Stepwise changes to an antibody Fv directed at an HTH domain protein

The target was an HTH domain protein, with the sequence: MVNERFTPTENQERVLDVFKKGREIPDEPWGYANPLRIRAETGMKKQRVNDALGSLVDAGWIEQHHVDDEPVRGLYRFVDDPREE

The starting Fv, numbered sequentially along each chain, was: VH: DVQLQESGPSLVKPSQTLSLTCSVTGDPNKNYFRSWIRKFPGNRLEYMGYVQNKDDEEYNPSLKSRISITRDTSKNQYYLDLNSVTTEDTATYYCANAELYYWGQGTLVTVSA VL: DIVLTQSPATLSVTPGNSVSLSCRASQSLSPFLHWYQQKSHESPRLLIKYASSRDSGIPSRFSGSGSGTDFTLSINSVETEDFGMYFCQQALDDLLTFGGGTKLEIK

Here is the predicted structure of the unmutated complex.
């Protein structure tokens, strides 16, 4: 499901980094983000964040989050970055 | 460190426009949301709205016809304008960053004849 | 609109006892719910971020739990400095909303 040939743009990298923040900062959420947090952390405009999220979902590197098989509106989670390892 | 400070009048007459300034110090290169919140007598908090960029603002629907939030990135300031105030707009006004981790000290504004 | 309902509105407690404050959301928020304390004449102070993570410098007697739509702030062995207002706040939607607050007061 993860596209290992996908190469993120600079904007897509900035968005991806928000999902990863909790990896090194224990009080930050690891693996989750919503558009509000991404805009707040990056300063990116709404449309650019939405475009980057769409591309990262299409590549399978992130996905919409589900609770009990129901999607949570506006909430995404990190799946994998195949470049790591 | 990010610091926020509200300034403006403490007394405004009914029907006038309430105008406040938030001055931000710290990391001026970040393009964060700029928020205003108010606390009424009786301890109710109301999120008034935000601005991020010129075309990227959103306001609480209860205030939409009366409120404007604008920014001047060259001065690291942003502004609240609330038109046609009544005594029901008496509150402590706070500015804050987008995620509300950093708040100003607040400024009490009284609307009275 | 995401509506947050806090209960009880007022909670009277003798120092040394423990309490739990409830926040219920109109939609799933996990983990995008924060808890604030506000004492008289002070700005709100962040206590718990992301439902369960204490902010820096917050005493360990404060803890957050819950997920989905039901969230709890617990204060173990309440101290006299803990009296004041407590608010939950959602950070999922662009237009942030607060609960109506719980006033914690001395019994």
């Amino acid at each position: 499901m993860v596209n290992e040939r996908f190469t993120p743009t600079e904007n897509q990298e900035r968005v991806l980094d928000v999902f990863k923040k909790g990896r090194e900062i224990p009080d930050e959420p690891w693996g989750y983000a919503n558009p509000l947090r991404i805009r707040a952390e990056t300063g990116m405009k709404k449309q650019r964040v939405n475009d980057a999220l769409g591309s990262l979902v299409d590549a399978g590197w992130i996905e919409q989050h589900h609770v009990d098989d129901e999607p949570v509106r506006g909430l995404y989670r990190f799946v994998d970055d195949p470049r790591e390892e | 460190d990010v610091q926020l400070q509200e300034s403006g009048p403490s007394l405004v007459k009914p029907s006038q426009t309430l105008s406040l300034t938030c001055s931000v110090t710290g990391d001026p290169n970040k393009n964060y949301f700029r928020s205003w919140i108010r606390k009424f007598p009786g301890n109710r908090l109301e999120y008034m709205g935000y601005v991020q960029n010129k075309d990227d603002e959103e306001y609480n629907p209860s205030l939409k016809s009366r409120i404007s939030i604008t920014r001047d990135t060259s001065k690291n300031q942003y502004y609240l304008d609330l038109n046609s105030v009544t005594t029901e707009d008496t509150a402590t006004y706070y500015c804050a960053n987008a995620e509300l981790y950093y708040w100003g000290q607040g400024t009490l504004v009284t609307v009275s004849a | 609109d995401i509506v947050l309902t806090q209960s009880p509105a007022t909670l009277s407690v003798t120092p040394g006892n423990s309490v739990s404050l409830s926040c219920r959301a109109s939609q799933s928020l996990s983990p995008f719910l924060h808890w604030y304390q506000q004492k008289s004449h002070e700005s709100p102070r962040l206590l718990i971020k992301y439902a369960s993570s204490r902010d820096s410098g917050i005493p360990s007697r404060f803890s957050g739990s819950g997920s989905g739509t039901d969230f709890t702030l617990s204060i173990n062995s309440v101290e006299t400095e803990d009296f004041g207002m407590y608010f939950c706040q959602q950070a999922l939607d662009d237009l942030l909303t607060f609960g109506g607050g719980t006033k914690l007061e001395i019994k």

All structures and binding effects described here were predicted by computation, and none was measured.

Round 1 made the change light D94E, lengthening an aspartate that formed salt bridges with target R39 and K46. It was predicted to be neutral and was not kept. Glutamate formed the same two bridges, suggesting that either acid could reach this basic pair.

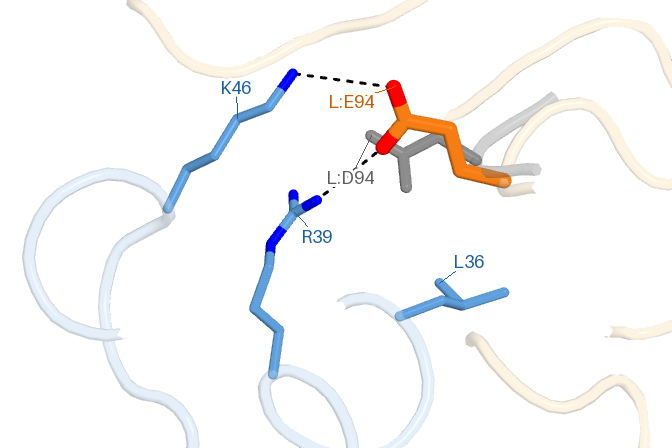
Light D94E is shown with target L36, R39 and K46, with the old side chain gray, the new one orange and the target residues blue. Each close-up shows one of several predicted models, with close polar atoms joined by dashes; some don't hold up in repeat predictions, and the text doesn't count them.

Round 2 tested light A91S, at a residue whose backbone hydrogen-bonded to target N34. Predicted binding was essentially unchanged, and alanine stayed. Serine preserved the bond, as expected for a main-chain contact, while heavy Q52 lost its hydrogen bond to target R39.

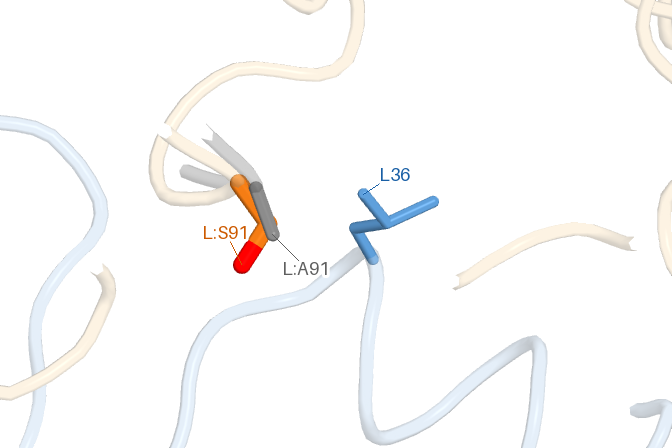
Light A91S is shown beside target L36.

In round 3, light L92A shortened a leucine that lay against target N34 and bonded to it through the backbone. The change was predicted to be harmless but was not adopted. Alanine only grazed target N34 and G74; a new hydrogen bond from heavy N31 to the backbone of target A40 may have compensated.

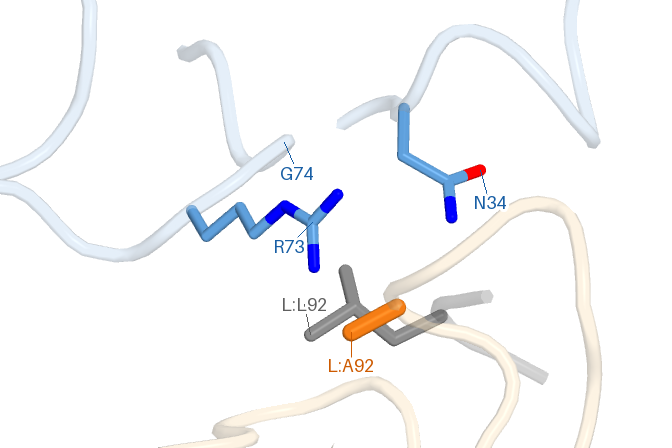
Light L92A is shown with target N34, R73 and G74.

Round 4 reversed a charge with heavy K54D, at a lysine lacking any steady target contact. The result was a better predicted binder and became the parent sequence. Aspartate had no steady partner either, though heavy N31 gained a bond to the backbone of target A40 and light K49 left target D27. The benefit may have been electrostatic, since this loop faced a basic region around target R39.

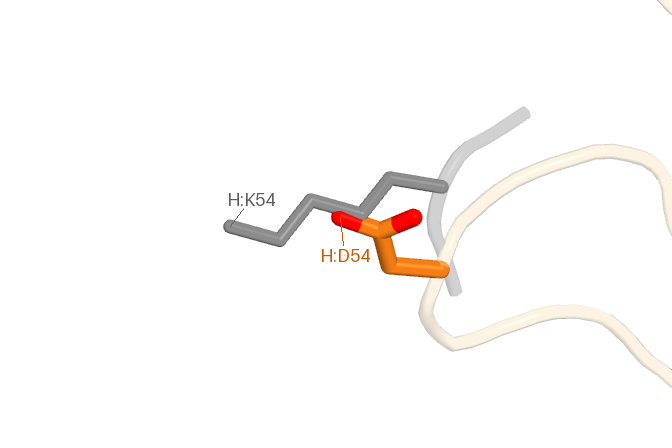
Heavy K54D is shown with no target residue close enough to draw.

Round 5 combined light D93Y and L96P. The aspartate had formed a salt bridge with target R73, and the leucine had brushed target L36. The pair was predicted to be harmful and was discarded. Tyrosine rested against target R73, while proline made no steady contact. The proline may have distorted light CDR3, but its effect was not separated from that of the tyrosine.

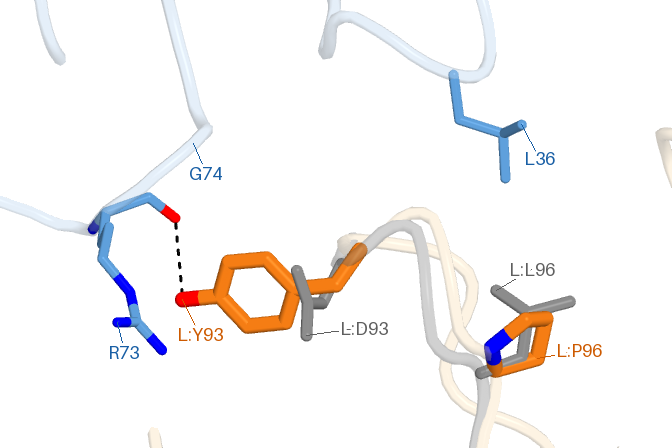
Light D93Y and L96P are shown with target L36, R73 and G74.

In round 6, light D93L alone replaced that same partner of target R73. This was predicted to be helpful and was carried forward. Leucine packed against target R73, and heavy D56 came into contact with target K46. Arginine has a long aliphatic stem, and covering it may have been worth more than an exposed salt bridge.

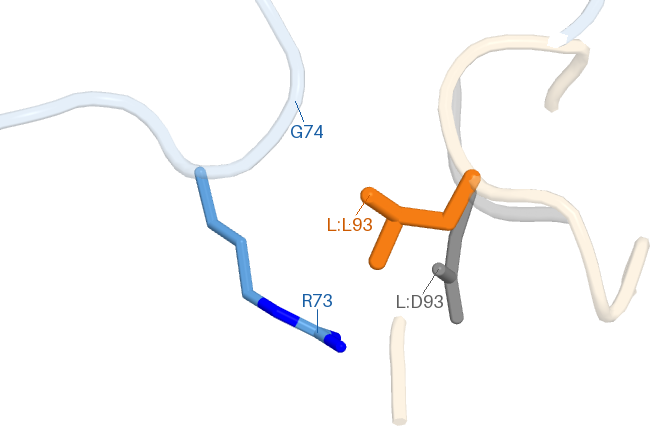
Light D93L is shown with target R73 and G74.

Round 7 paired heavy Q52H with light S30G. The glutamine had touched target R39 and hydrogen-bonded to it and to the backbone of target M44; the serine had skimmed target L75. A better predicted binder resulted, and both changes were kept. Histidine lay against target R39 and G43, and glycine remained marginal. Heavy D56 traded its contacts with target K46 for a salt bridge to R39, and heavy F33 reached target A40. A closer fit around R39 or a more flexible light CDR1 could have been responsible.

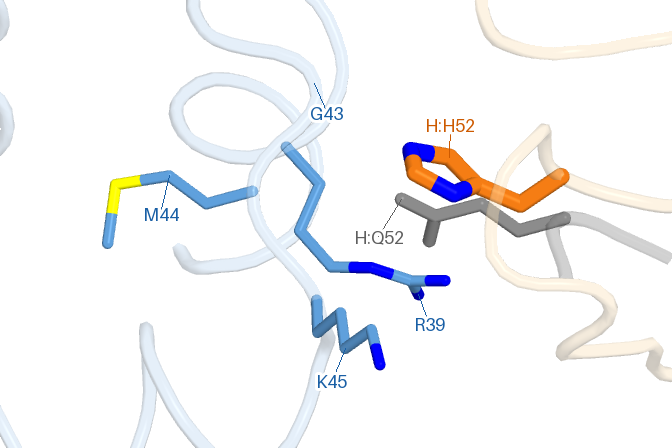
Heavy Q52H is shown with target R39, G43, M44 and K45.

Round 8 introduced heavy N29I and N31G with light D94E. Neither asparagine had a steady contact, and the aspartate now bridged only to target R39. The set was predicted to be neutral, leaving the parent sequence in place. Glutamate bridged to target R39 and K46 and touched L36, but these added contacts brought no evident net benefit.

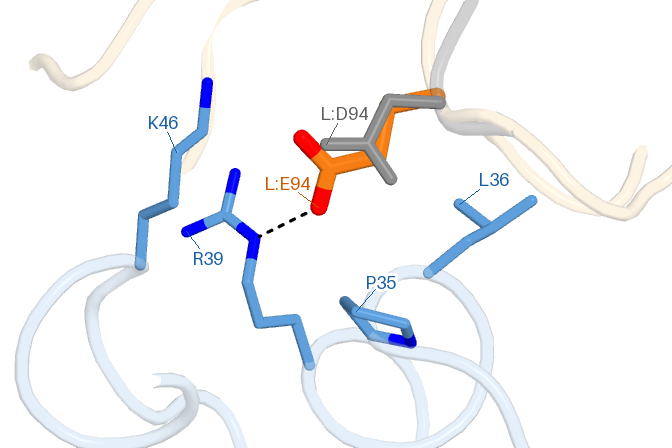
Light D94E is shown with target P35, L36, R39 and K46.

In round 9, light S28A and L93G altered residues resting on target V72 and R73, respectively. This variant was a poorer predicted binder and was dropped. Alanine still met target V72, but glycine lost the R73 packing, and light D94 lost its bridge to target R39. Removal of the leucine, perhaps with loosening of the loop, seemed the likelier cause, although it was not tested alone.

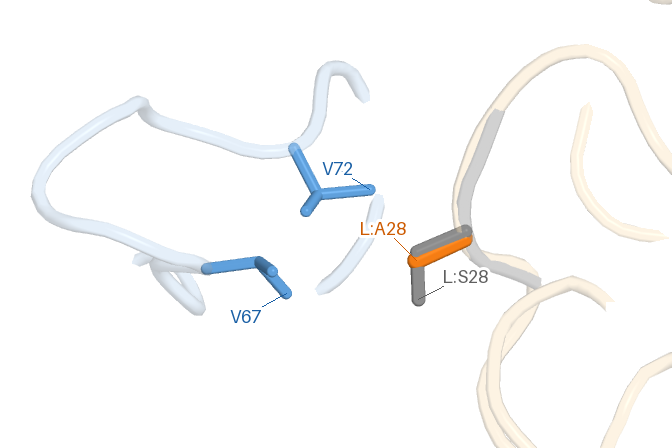
Light S28A is shown with target V67 and V72.

Round 10 joined heavy N31G, at a residue without a steady partner, to light D94E, at the acid paired with target R39. Together they were predicted to be harmless, and neither was retained. Glutamate again added target L36 and K46, while heavy Y50 and H52 gained hydrogen bonds to target K46 and R39, respectively. The contacts did not explain the lack of improvement.

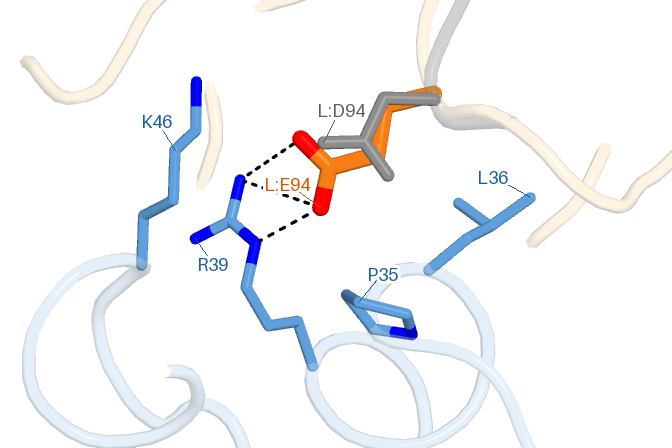
Target P35, L36, R39 and K46 are drawn around light D94E.

Round 11 applied light D94E by itself to the aspartate bridging target R39. Predicted binding stayed level, and the parent sequence stood. The longer acid reached target L36 and K46 as well, and a hydrogen bond to target R39 passed from heavy Y50 to heavy H52. The cost of ordering a more flexible side chain may have offset its reach.

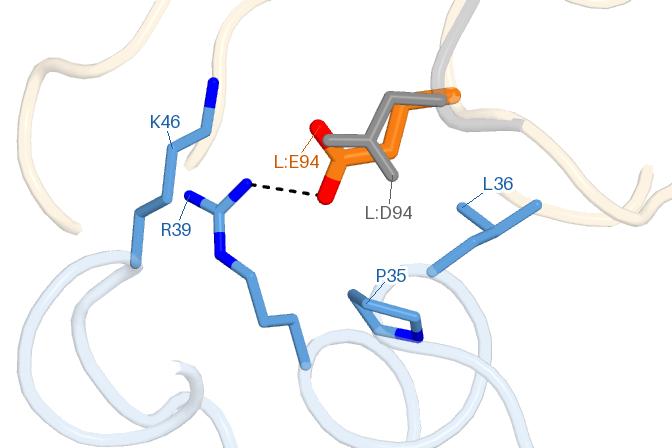
Light D94E appears beside target P35, L36, R39 and K46.

Round 12 tested heavy Y32F with light L92Y. The heavy tyrosine had covered target A40, T42 and G43, and the leucine had contacted target N34, G74 and L75. The combination was predicted to be very harmful and was rejected. Phenylalanine shifted from target A40 to E41. The new light tyrosine kept the backbone bond to target N34 but moved to V72 and R73, and heavy F33 lost its packing against target R39. A bulky ring at light 92 may have displaced the binder, though the missing hydroxyl at heavy 32 could also have mattered.

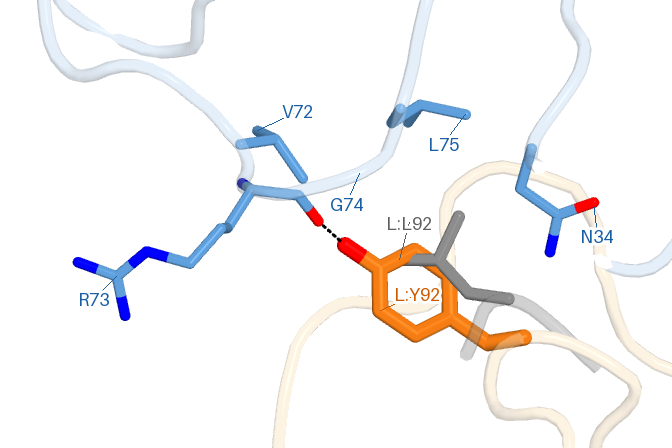
Light L92Y is shown with target N34, V72, R73, G74 and L75.

Round 13 changed the same two contact residues with heavy Y32E and light L92V, and added light Y50R at a tyrosine lying on target E28 and P29. The outcome was a poorer predicted binder, which was set aside. Glutamate had no steady contact, and valine retained only target G74. Arginine bridged to target E28 and still touched P29, but sat near the positive R37. Lost packing and charge repulsion were both plausible causes.

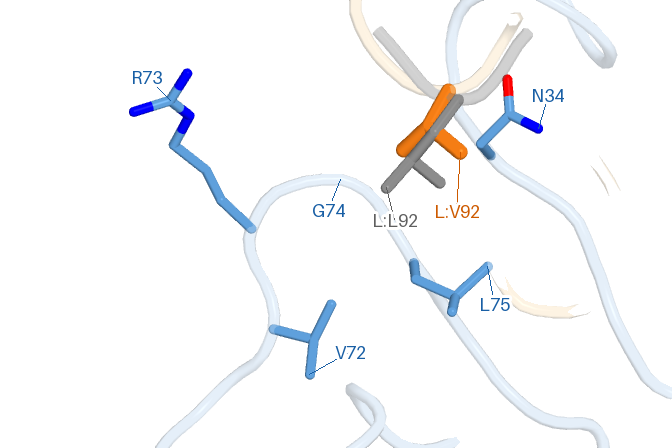
Light L92V is shown with target N34, V72, R73, G74 and L75.

In round 14, heavy N29I replaced a residue with no steady contact, and light L96S one that grazed target L36. The pair was predicted to be harmless but was not carried forward. Neither new residue engaged the target steadily, suggesting that these side chains contributed little directly.

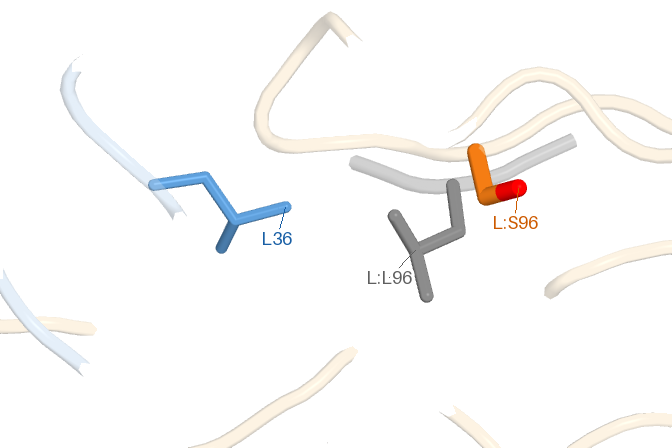
Light L96S is shown beside target L36.

Round 15 combined heavy R34L and A98L with light D94E. The arginine had no steady target contact, the alanine had brushed target A40, and the aspartate had paired with target R39. The set was predicted to be helpful and gave a new parent sequence. Neither leucine held a steady contact, while glutamate kept the bridge and touched target L36. Heavy K30 gained a salt bridge to target E41, despite nearing target K21. Because light D94E alone had been neutral, the heavy changes probably contributed, perhaps by repositioning their loops or removing a positive charge.

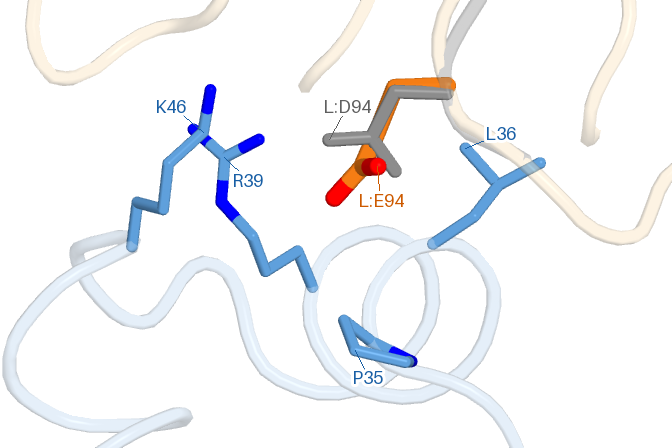
Light D94E is drawn with target P35, L36, R39 and K46.

Round 16 made light L29F and Y50R, where the leucine had skimmed target L75 and the tyrosine had rested on target P29. This was a much poorer predicted binder and was not kept. Phenylalanine only grazed target V72, arginine lost P29 and approached target R37, and heavy K30 lost its bridge to target E41. Repulsion from R37 would fit both variants carrying light Y50R, although neither isolated it.

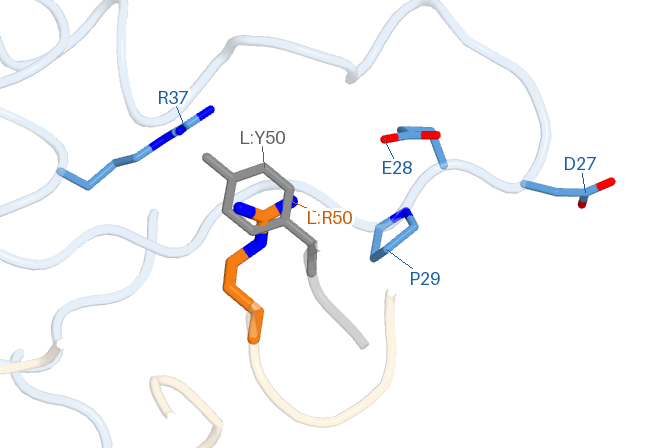
Light Y50R is shown with target D27, E28, P29 and R37.

Round 17 paired heavy H52W with light S53N. The histidine had hydrogen-bonded to target R39 and lain against R39 and G43, and the serine had touched target D27. The changes were predicted to be harmful and were discarded. Tryptophan retained only target G43, asparagine bonded to the backbone of target D27, and heavy K30 again parted from target E41. The larger ring may have fitted poorly beside R39, but a cost from the asparagine could not be excluded.

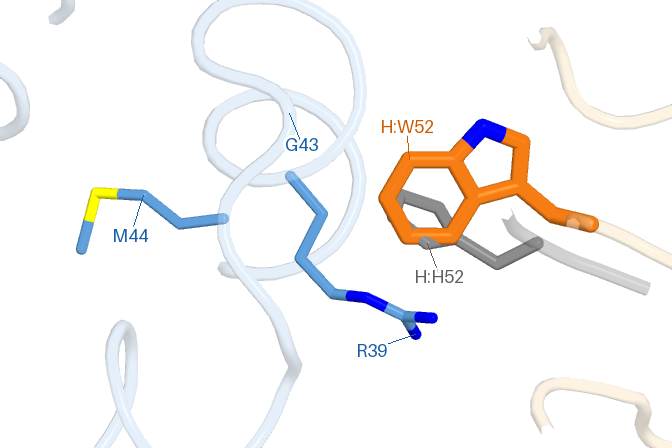
Heavy H52W is shown with target R39, G43 and M44.

The best design came from round 15 and was a far better predicted binder than the starting Fv, with a confidently modelled interface. It carried heavy R34L, Q52H, K54D and A98L and light S30G, D93L and D94E, in the sequence: VH: DVQLQESGPSLVKPSQTLSLTCSVTGDPNKNYFLSWIRKFPGNRLEYMGYVHNDDDEEYNPSLKSRISITRDTSKNQYYLDLNSVTTEDTATYYCANLELYYWGQGTLVTVSA VL: DIVLTQSPATLSVTPGNSVSLSCRASQSLGPFLHWYQQKSHESPRLLIKYASSRDSGIPSRFSGSGSGTDFTLSINSVETEDFGMYFCQQALLELLTFGGGTKLEIK

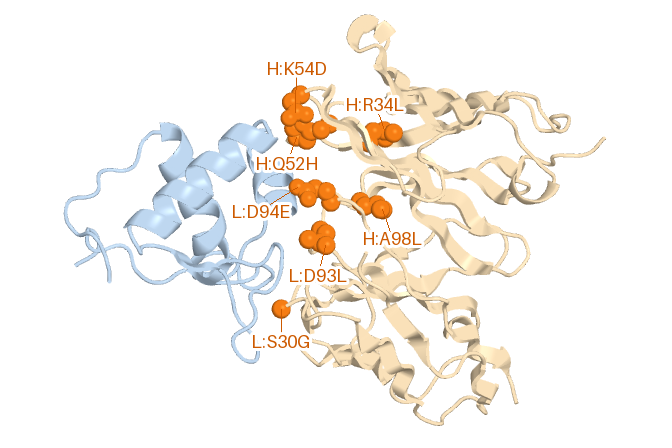
The final complex is shown with the target pale blue, the binder pale orange and the side chains that differ from the start as orange spheres.

Overall, the predictions favored acidic side chains facing target R39 and K46, supplied in the final model by heavy D54, D56 and E58 and by light 94, where aspartate and glutamate served about equally. Nearby, they favored aromatic residues at heavy 32 and 33 over the target surface from L36 to G43, with histidine at heavy 52 beside R39. On the light chain, the preferred design placed F32 across target P29, Y32, A33, N34, R37 and L75, set light Y50 on target P29, and bonded the backbone of light 91 and 92 to target N34. Only two gains were traced to single changes: aspartate over lysine at heavy 54, and leucine over aspartate at light 93, against target R73. On the weaker evidence of combined changes, the predictions argued for avoiding arginine at light 50 near target R37, bulkier rings at light 92 and heavy 52, an acid at heavy 32, glycine at light 93 and proline at light 96.